# Tuning a nanobody against a Pseudoxanthomonas acetyltransferase

The nanobody covers a largely acidic surface on a putative acetyltransferase from Pseudoxanthomonas. Loops rich in aspartate lie alongside several strands and a helical region that presents an arginine and some nonpolar side chains.

Target sequence: MPTLRLYRPDDASTLADLYARSVVHYGPRAYTAVQVSAWAATATLEGTEARCIDGRHVLVAQDADGSVLGFGDMEDDGHLDFLYIAPEAEGMRLGSLLYAALEAHALHLHVPRIFVEASELSRPLFERRGFLMLGRNDLSLGGVAIHNYRMEKRLPE

Starting nanobody: EVQLVESGGGLVQPGGSLRLSCAASGFSISDYRISWVRQAPGKGLEWIGRINKSGSISYNPSLKSLVTISRDNSKNTLYLQMNSLRAEDTATYYCATFGTFLGSYNGQDYWGQGTTVTVSS

Here is the predicted structure of the unmutated complex.
């Protein structure tokens, strides 16, 4: 059974690598090769580290041998920015495990809602968790047109 | 093209104050979450604070009493006011917007070139 732990500074390179590997593995299921490449290219060490040190709550999923299998975050305003699962952990329901822990943290923060910009890959998870679709977001990554969905879930007071 | 340019760095005495500017071009500063980050010589990155699109501000708790972030949308500029400066505040100071697939209109990270603050006595 994988366990969840807090981010440590030494994780940054592992998480940037996991982010890129996850996008390359899962992304083709809903996005073109050019879109996947553009998305994976956003997985820089510097960008990953800068986000993970900005006071947000970062959880890392790890197996018994110490292998990092996934990670996700929760910012102090209820924004969930990262939710990535390693290719080797496919089918282990770690996305659900991470999300449940991140929602618990958001409830502890007393934020009024959780909000995300869900890819086609993650949208079904958020729909099953009771998120409402607010709209489609069309954006550009390195000149490549791509989309995600703005979604939110209101939390009890 | 998107550009962030920091200015206002320099040499300052311990106990002094300094205001840094981050001028944005190619986008409206009010549409982005923008952070101040610093890096002391030979050390890793240290987050100072962030202004959200709403205008709300979050600070690194260890720096909160020493810094103030503000935004002037009419000048498309973010500011970092620093007070009671100490030798350990010597660093290069960056403003940055972090693009994710989800969090930026262009989806890319943008960093300024940095402005250097030296606190010397």
């Amino acid at each position: 059974m994988p366990t969840l732990r807090l981010y440590r500074p030494d994780d940054a390179s592992t998480l940037a690598d996991l982010y890129a590997r996850s996008v390359v593995h899962y992304g083709p299921r809903a996005y073109t090769a050019v879109q996947v490449s553009a998305w994976a290219a956003t997985a820089t060490l510097e960008g990953t580290e800068a986000r993970c040190i900005d006071g947000r709550h970062v959880l890392v999923a790890q197996d018994a041998d110490g292998s990092v299998l996934g990670f996700g975050d929760m910012e102090d305003d209820g924004h969930l920015d990262f939710l990535y699962i390693a290719p080797e952990a496919e089918g282990m329901r770690l996305g659900s495990l991470l999300y449940a822990a991140l929602e618990a943290h958001a409830l502890h923060l007393h934020v009024p809602r959780i909000f995300v910009e869900a890819s086609e890959l993650s949208r079904p998870l958020f729909e099953r968790r009771g998120f409402l679709m607010l709209g489609r977001n069309d954006l550009s990554l390195g000149g490549v047109a791509i989309h995600n969905y703005r979604m939110e879930k209101r939390l009890p007071e | 093209e998107v550009q962030l340019v920091e200015s206002g760095g320099g040499l300052v005495q311990p106990g002094g104050s300094l205001r840094l500017s981050c001028a944005a071009s190619g986008f409206s500063i009010s549409d982005y979450r923008i952070s101040w980050v610093r890096q002391a010589p030979g050390k890793g990155l240290e987050w100072i604070g962030r202004i959200n699109k709403s205008g709300s501000i979050s600070y690194n708790p260890s720096l909160k009493s020493l810094v103030t972030i503000s935004r002037d949308n009419s000048k498309n500029t973010l500011y970092l006011q620093m007070n009671s400066l100490r030798a350990e505040d010597t660093a290069t100071y960056y403003c940055a917007t972090f693009g994710t697939f989800l969090g930026s209109y262009n989806g890319q990270d943008y960093w300024g070139q940095g402005t250097t603050v030296t606190v010397s006595s």

All structures and outcomes here are model predictions, and none comes from an experiment. Residues are numbered sequentially along each chain, without an antibody numbering scheme.

At the start, the binder's Arg33 (CDR1) and Arg50 (CDR2) face an acidic patch formed by target Asp54, Glu75, Asp76 and Asp77. In CDR3, Phe98, Gly99, Thr100 and Asp109 gather around target Arg51, while Phe101 and Leu102 reach target Trp39 and Asn148.

## 1. R33K + R50N

R33K + R50N leaves computed binding about the same. Binder Arg33 forms salt bridges with target Glu75 and Asp77 and a hydrogen bond to His79, whereas Lys33 pairs with target Asp54 and Glu75, close to the like-charged Arg56. Binder Asn50 gives up the arginine's salt bridges to target Asp54, Glu75 and Asp76, so the patch apparently does not need both arginines. The starting design stays.

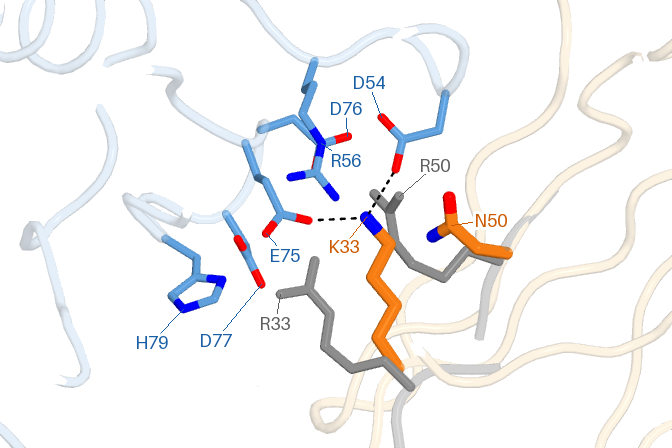
R33K + R50N near target Asp54, Glu75, Asp76 and Asp77, with old side chains gray, new ones orange and target residues blue. Here and below, any dashes link polar atoms that lie close in one sampled model; the discussion ignores those that don't recur across predictions.

## 2. R33D + F101P

R33D + F101P underperforms the starting design in silico and yields no reliable pose. Binder Asp33 would bring negative charge toward target Glu75 and Asp77. Proline at 101 removes the ring resting on target Trp39 and constrains the loop backbone. Either could be responsible, and neither is kept.

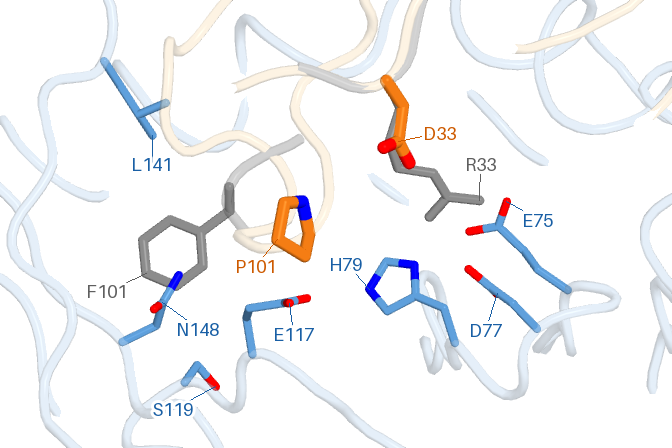
R33D + F101P laid onto the earlier design's pose, near target Glu75, Asp77, Leu141 and Asn148.

## 3. L102M + Y105K

With L102M + Y105K, computed binding goes up. Binder Leu102 lies against target Asn148, while Met102 reaches target Trp39, Glu117 and Ser119 and hydrogen-bonds to Asn148 through its backbone. A flexible, unbranched chain may fit this site better, although the mutation is not tested alone. Binder position 105 only grazes target Leu139 with either side chain.

Elsewhere, binder Leu45 gains contact with target Glu49, and binder Arg50 loses its salt bridge to target Glu75. This variant becomes the best design so far.

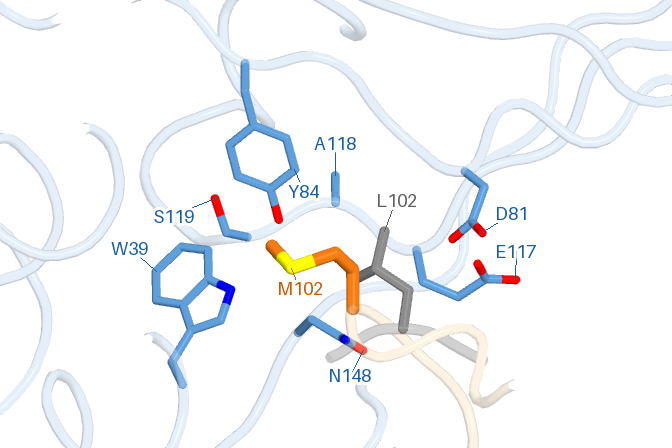
L102M with target Trp39, Glu117, Ser119 and Asn148.

## 4. S58N + G99H + T100H

S58N + G99H + T100H is computed to be roughly neutral. Binder position 58 retains its hydrogen bond to target Asp76, and 99 its backbone bond to target Arg51. Binder Thr100 now only brushes target Asp81, whereas His100 hydrogen-bonds to it and also rests against target Tyr19 and Phe82. The added contacts bring no net gain, perhaps because burying polar groups has a cost, and the mutations are dropped.

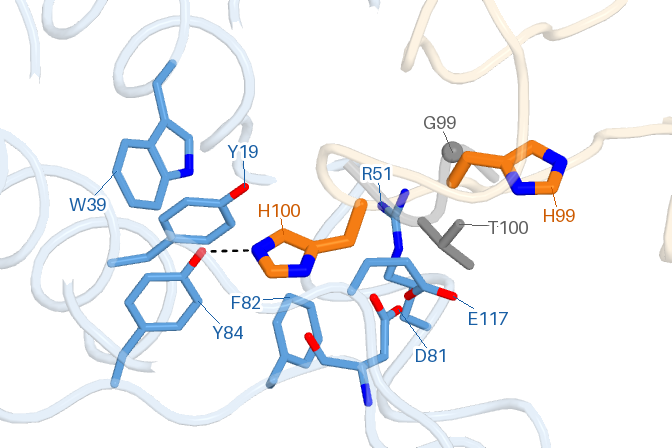
G99H + T100H with target Tyr19, Arg51, Asp81 and Phe82.

## 5. R50N + G99T

In silico, R50N + G99T roughly ties with the best design so far. Binder Asn50 loses the salt bridges to target Asp54 and Asp76, but binder Arg33 picks up Asp54, which may compensate. Binder Thr99 keeps the backbone bond to target Arg51 and adds a hydrogen bond to Asp81, while framework Leu45 and Trp111 lose packing on the target helix. Neither mutation is carried forward.

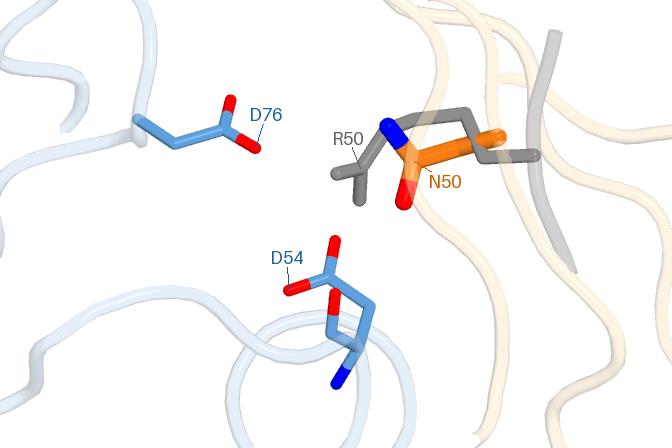
R50N beside target Asp54 and Asp76.

## 6. R50D + F98T + G103A

Computed binding goes down sharply with R50D + F98T + G103A, and the binder cannot be placed with confidence. Unlike neutral asparagine, aspartate at binder position 50 could repel target Asp54 and Asp76. Binder Thr98 offers less nonpolar surface to target Ala50 and Arg51, and Ala103 may restrict the loop where glycine skims target Glu117 and Asn148. These effects cannot be separated, and the variant is discarded.

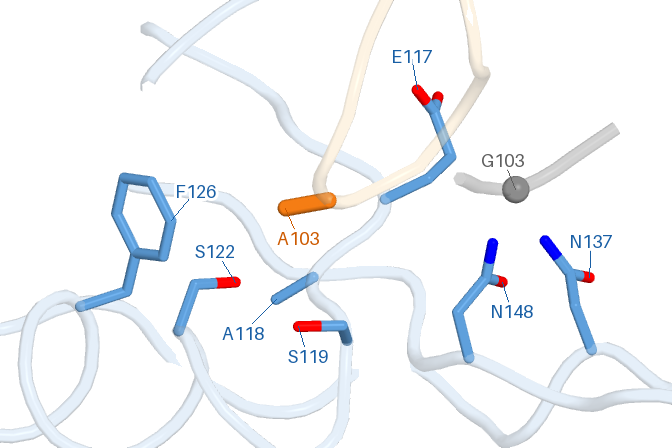
G103A laid onto the earlier design's pose, near target Glu117, Asn137 and Asn148.

## 7. S58K + F98I + F101I

S58K + F98I + F101I is computed to be strongly favorable. Binder Lys58 turns a hydrogen bond with target Asp76 into a salt bridge, as binder Arg50 loses its own bridge there. Binder Ile98 covers target Ala50 and Arg51 as phenylalanine does. Binder position 101 trades target Trp39, Leu141, Ile146 and Asn148 for Thr42 and Arg51, and binder Met102 gains packing on target Leu141 and a backbone bond to Asn137.

The smaller branched side chains may let CDR3 settle differently, but the gain belongs to the whole set. All three mutations enter the best design so far.

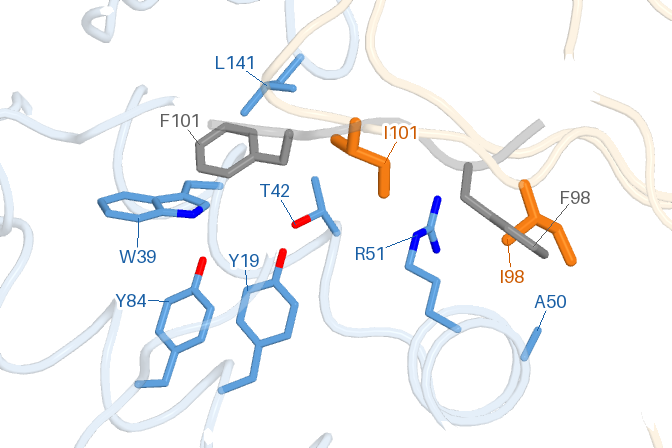
F98I + F101I with target Trp39, Thr42, Ala50 and Arg51.

## 8. N106G + G107A

N106G + G107A underperforms by a wide margin in silico. Binder Asn106 has only a glancing contact to lose, but the backbones of binder Lys105 and Gly107 hydrogen-bond to the backbone of target Ser140, and both bonds vanish in the variant. Glycine may permit a loop shape that alanine disfavors. Despite new packing of binder Ile101 on target Tyr19, the pair is not kept.

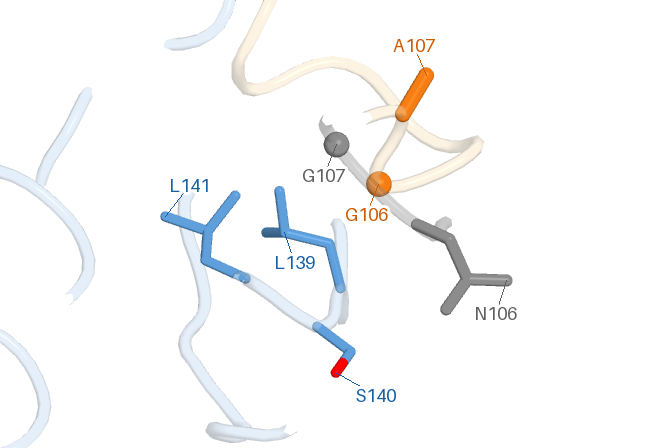
N106G + G107A near target Leu139, Ser140 and Leu141.

## 9. S104G + D109S

S104G + D109S is computed to be very unfavorable, with no dependable pose. Binder Ser104 hardly meets target Leu139, whereas binder Asp109 forms a salt bridge with target Arg51 that serine cannot replace. Losing that charge pair is a plausible cause, though glycine at 104 could also loosen the loop. The best design so far stands.

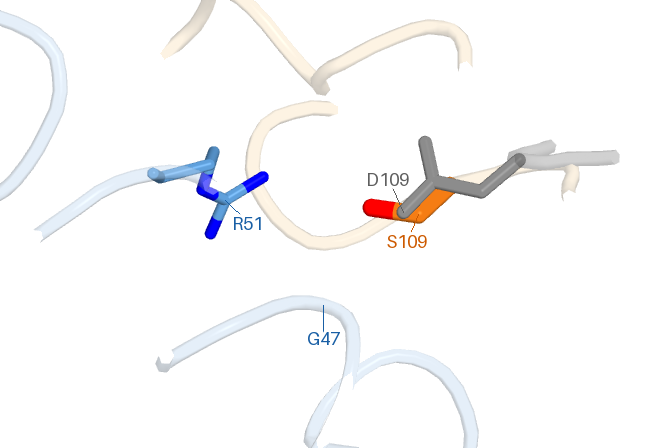
D109S with target Gly47 and Arg51.

## 10. N106D + G107I

With N106D + G107I, computed binding goes down. Neither new residue holds a steady target contact. Binder positions 105 and 107 again lose their backbone bonds to target Ser140, while binder Ile101 again gains target Tyr19. This fits a need for glycine at 107, although Asn106 changes in both variants too. The pair is set aside.

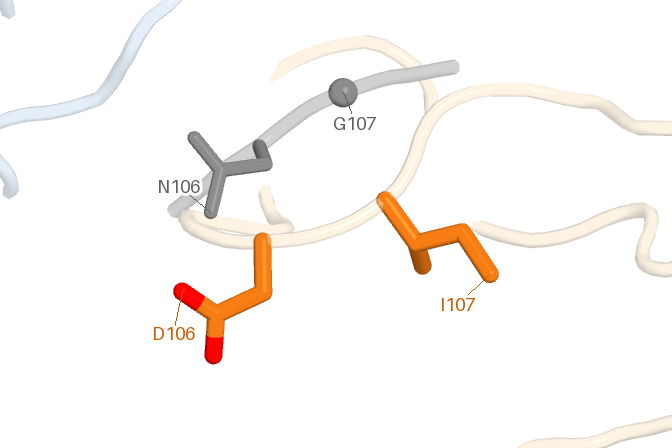
N106D + G107I with the old binder laid onto the new pose and no target residue near enough to draw.

## 11. G99S + D109M

G99S + D109M heavily underperforms in silico and leaves the pose uncertain. Methionine cannot reproduce binder Asp109's salt bridge to target Arg51. Binder Gly99 contacts that arginine through its backbone, a bond that survives with histidine or threonine in earlier variants. Suspicion therefore falls mainly on D109M, and neither mutation is retained.

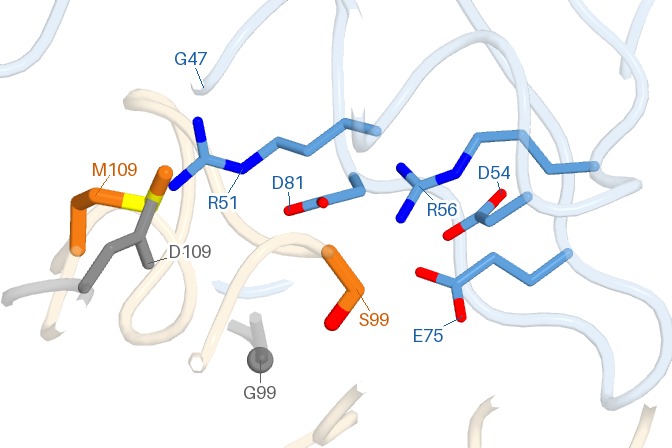
G99S + D109M with target Gly47, Arg51, Asp54 and Asp81.

## 12. N52R + T100S

N52R + T100S outperforms the best design so far in silico. Binder Asn52 has no lasting target contact, but the longer, positive Arg52 forms salt bridges with target Asp76 and Asp77. At binder position 100, threonine's packing on target His79 gives way to a serine hydrogen bond with target Glu117. Both changes plausibly suit this acidic surface, and both are carried forward.

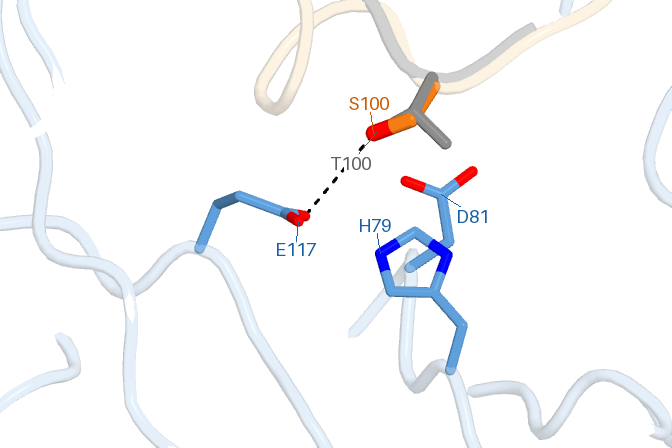
T100S with target His79, Asp81 and Glu117.

## 13. I34M + M102F

I34M + M102F is computed to be unfavorable. Binder position 34 makes no steady target contact either way. Binder Phe102 still meets target Trp39 and Leu141 and adds Glu117 and Leu139, but loses the backbone bonds to target Asn137 and Asn148. The loop's pairing with target Ser140 also disappears, suggesting that the rigid ring displaces CDR3. New contacts from binder Arg50 and Ile101 do not rescue the variant, which is dropped.

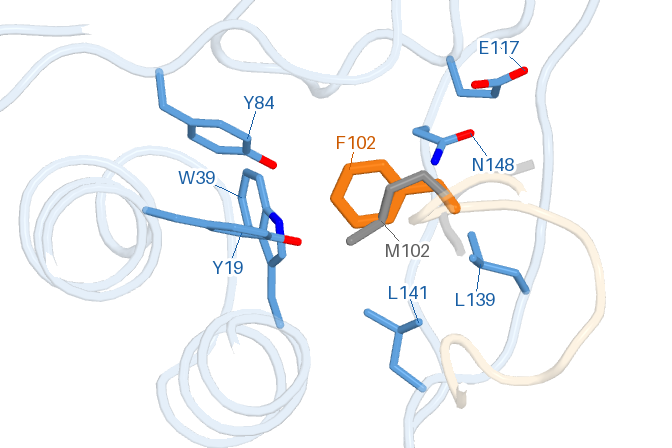
M102F with target Trp39, Glu117, Leu139 and Leu141.

## 14. G103R + S104Y + Q108M

Computed binding goes down for G103R + S104Y + Q108M. Binder Arg103 lies against target Phe115 and Glu117 and makes a backbone bond to Asn137, where glycine has only faint contacts. Binder Tyr104, like serine, just grazes target Leu139, and binder Met108 newly reaches target Gly142. These contacts do not explain the decline. None of the mutations is kept.

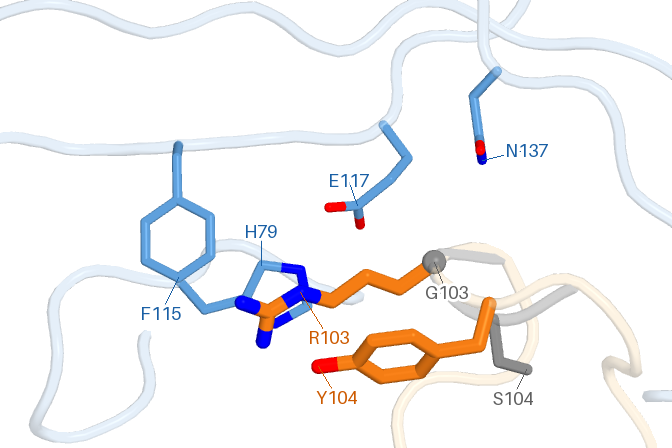
G103R + S104Y with target His79, Phe115, Glu117 and Asn137.

## 15. S28T + M102F

S28T + M102F underperforms in silico and is not adopted. Binder position 28 has no stable target contact before or after. Binder Phe102 sits against target Trp39, Leu139 and Leu141, but the backbone bonds to target Asn137, Asn148 and Ser140 are lost again, despite a new one from binder Asn106 to target Gly142. The same loss alongside two different noncontacting mutations points to phenylalanine as the likely cause.

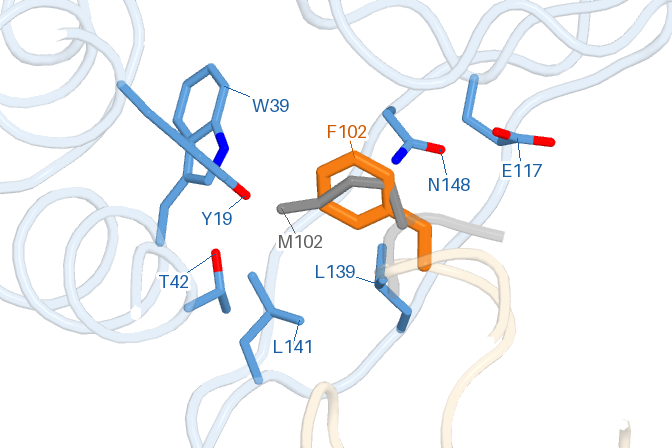
M102F with target Trp39, Leu139, Leu141 and Asn148.

## What this target wants from a binder

The best design overall is variant 12, which carries N52R + S58K + F98I + T100S + F101I + L102M + Y105K. It far outperforms the start in silico, and its interface is predicted with confidence.

Final nanobody: EVQLVESGGGLVQPGGSLRLSCAASGFSISDYRISWVRQAPGKGLEWIGRIRKSGSIKYNPSLKSLVTISRDNSKNTLYLQMNSLRAEDTATYYCATIGSIMGSKNGQDYWGQGTTVTVSS

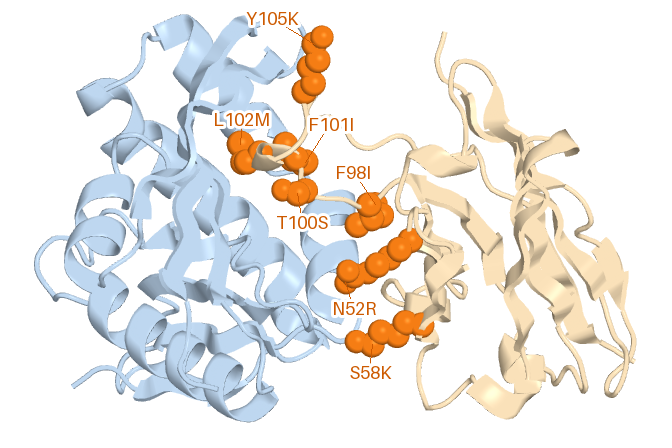
The final complex, with the target pale blue, the binder pale orange and side chains that differ from the start as orange spheres.

The predictions favor positive side chains at binder positions 33, 52 and 58, facing target Asp54, Glu75, Asp76 and Asp77. Binder Arg50 appears replaceable by asparagine in the earlier designs. Around target Arg51, they favor a negative residue at binder position 109 and compact nonpolar ones at 98 and 101, with framework Leu45, Trp47 and Trp111 covering the nearby helix.

Further along CDR3, the favored arrangement has a small polar Ser100 facing target Glu117, a flexible Met102 against target Trp39 and Leu141, and Gly107 in the segment that pairs with the backbone of target Ser140.

The predictions argue against acidic residues at binder position 33 or 50, phenylalanine at 102, replacing Asn106 and Gly107, and removing the charge at 109. Because every variant combines mutations, these preferences remain inferences. Extra side-chain contacts alone do not reliably raise computed binding, particularly when backbone hydrogen bonds are lost in exchange.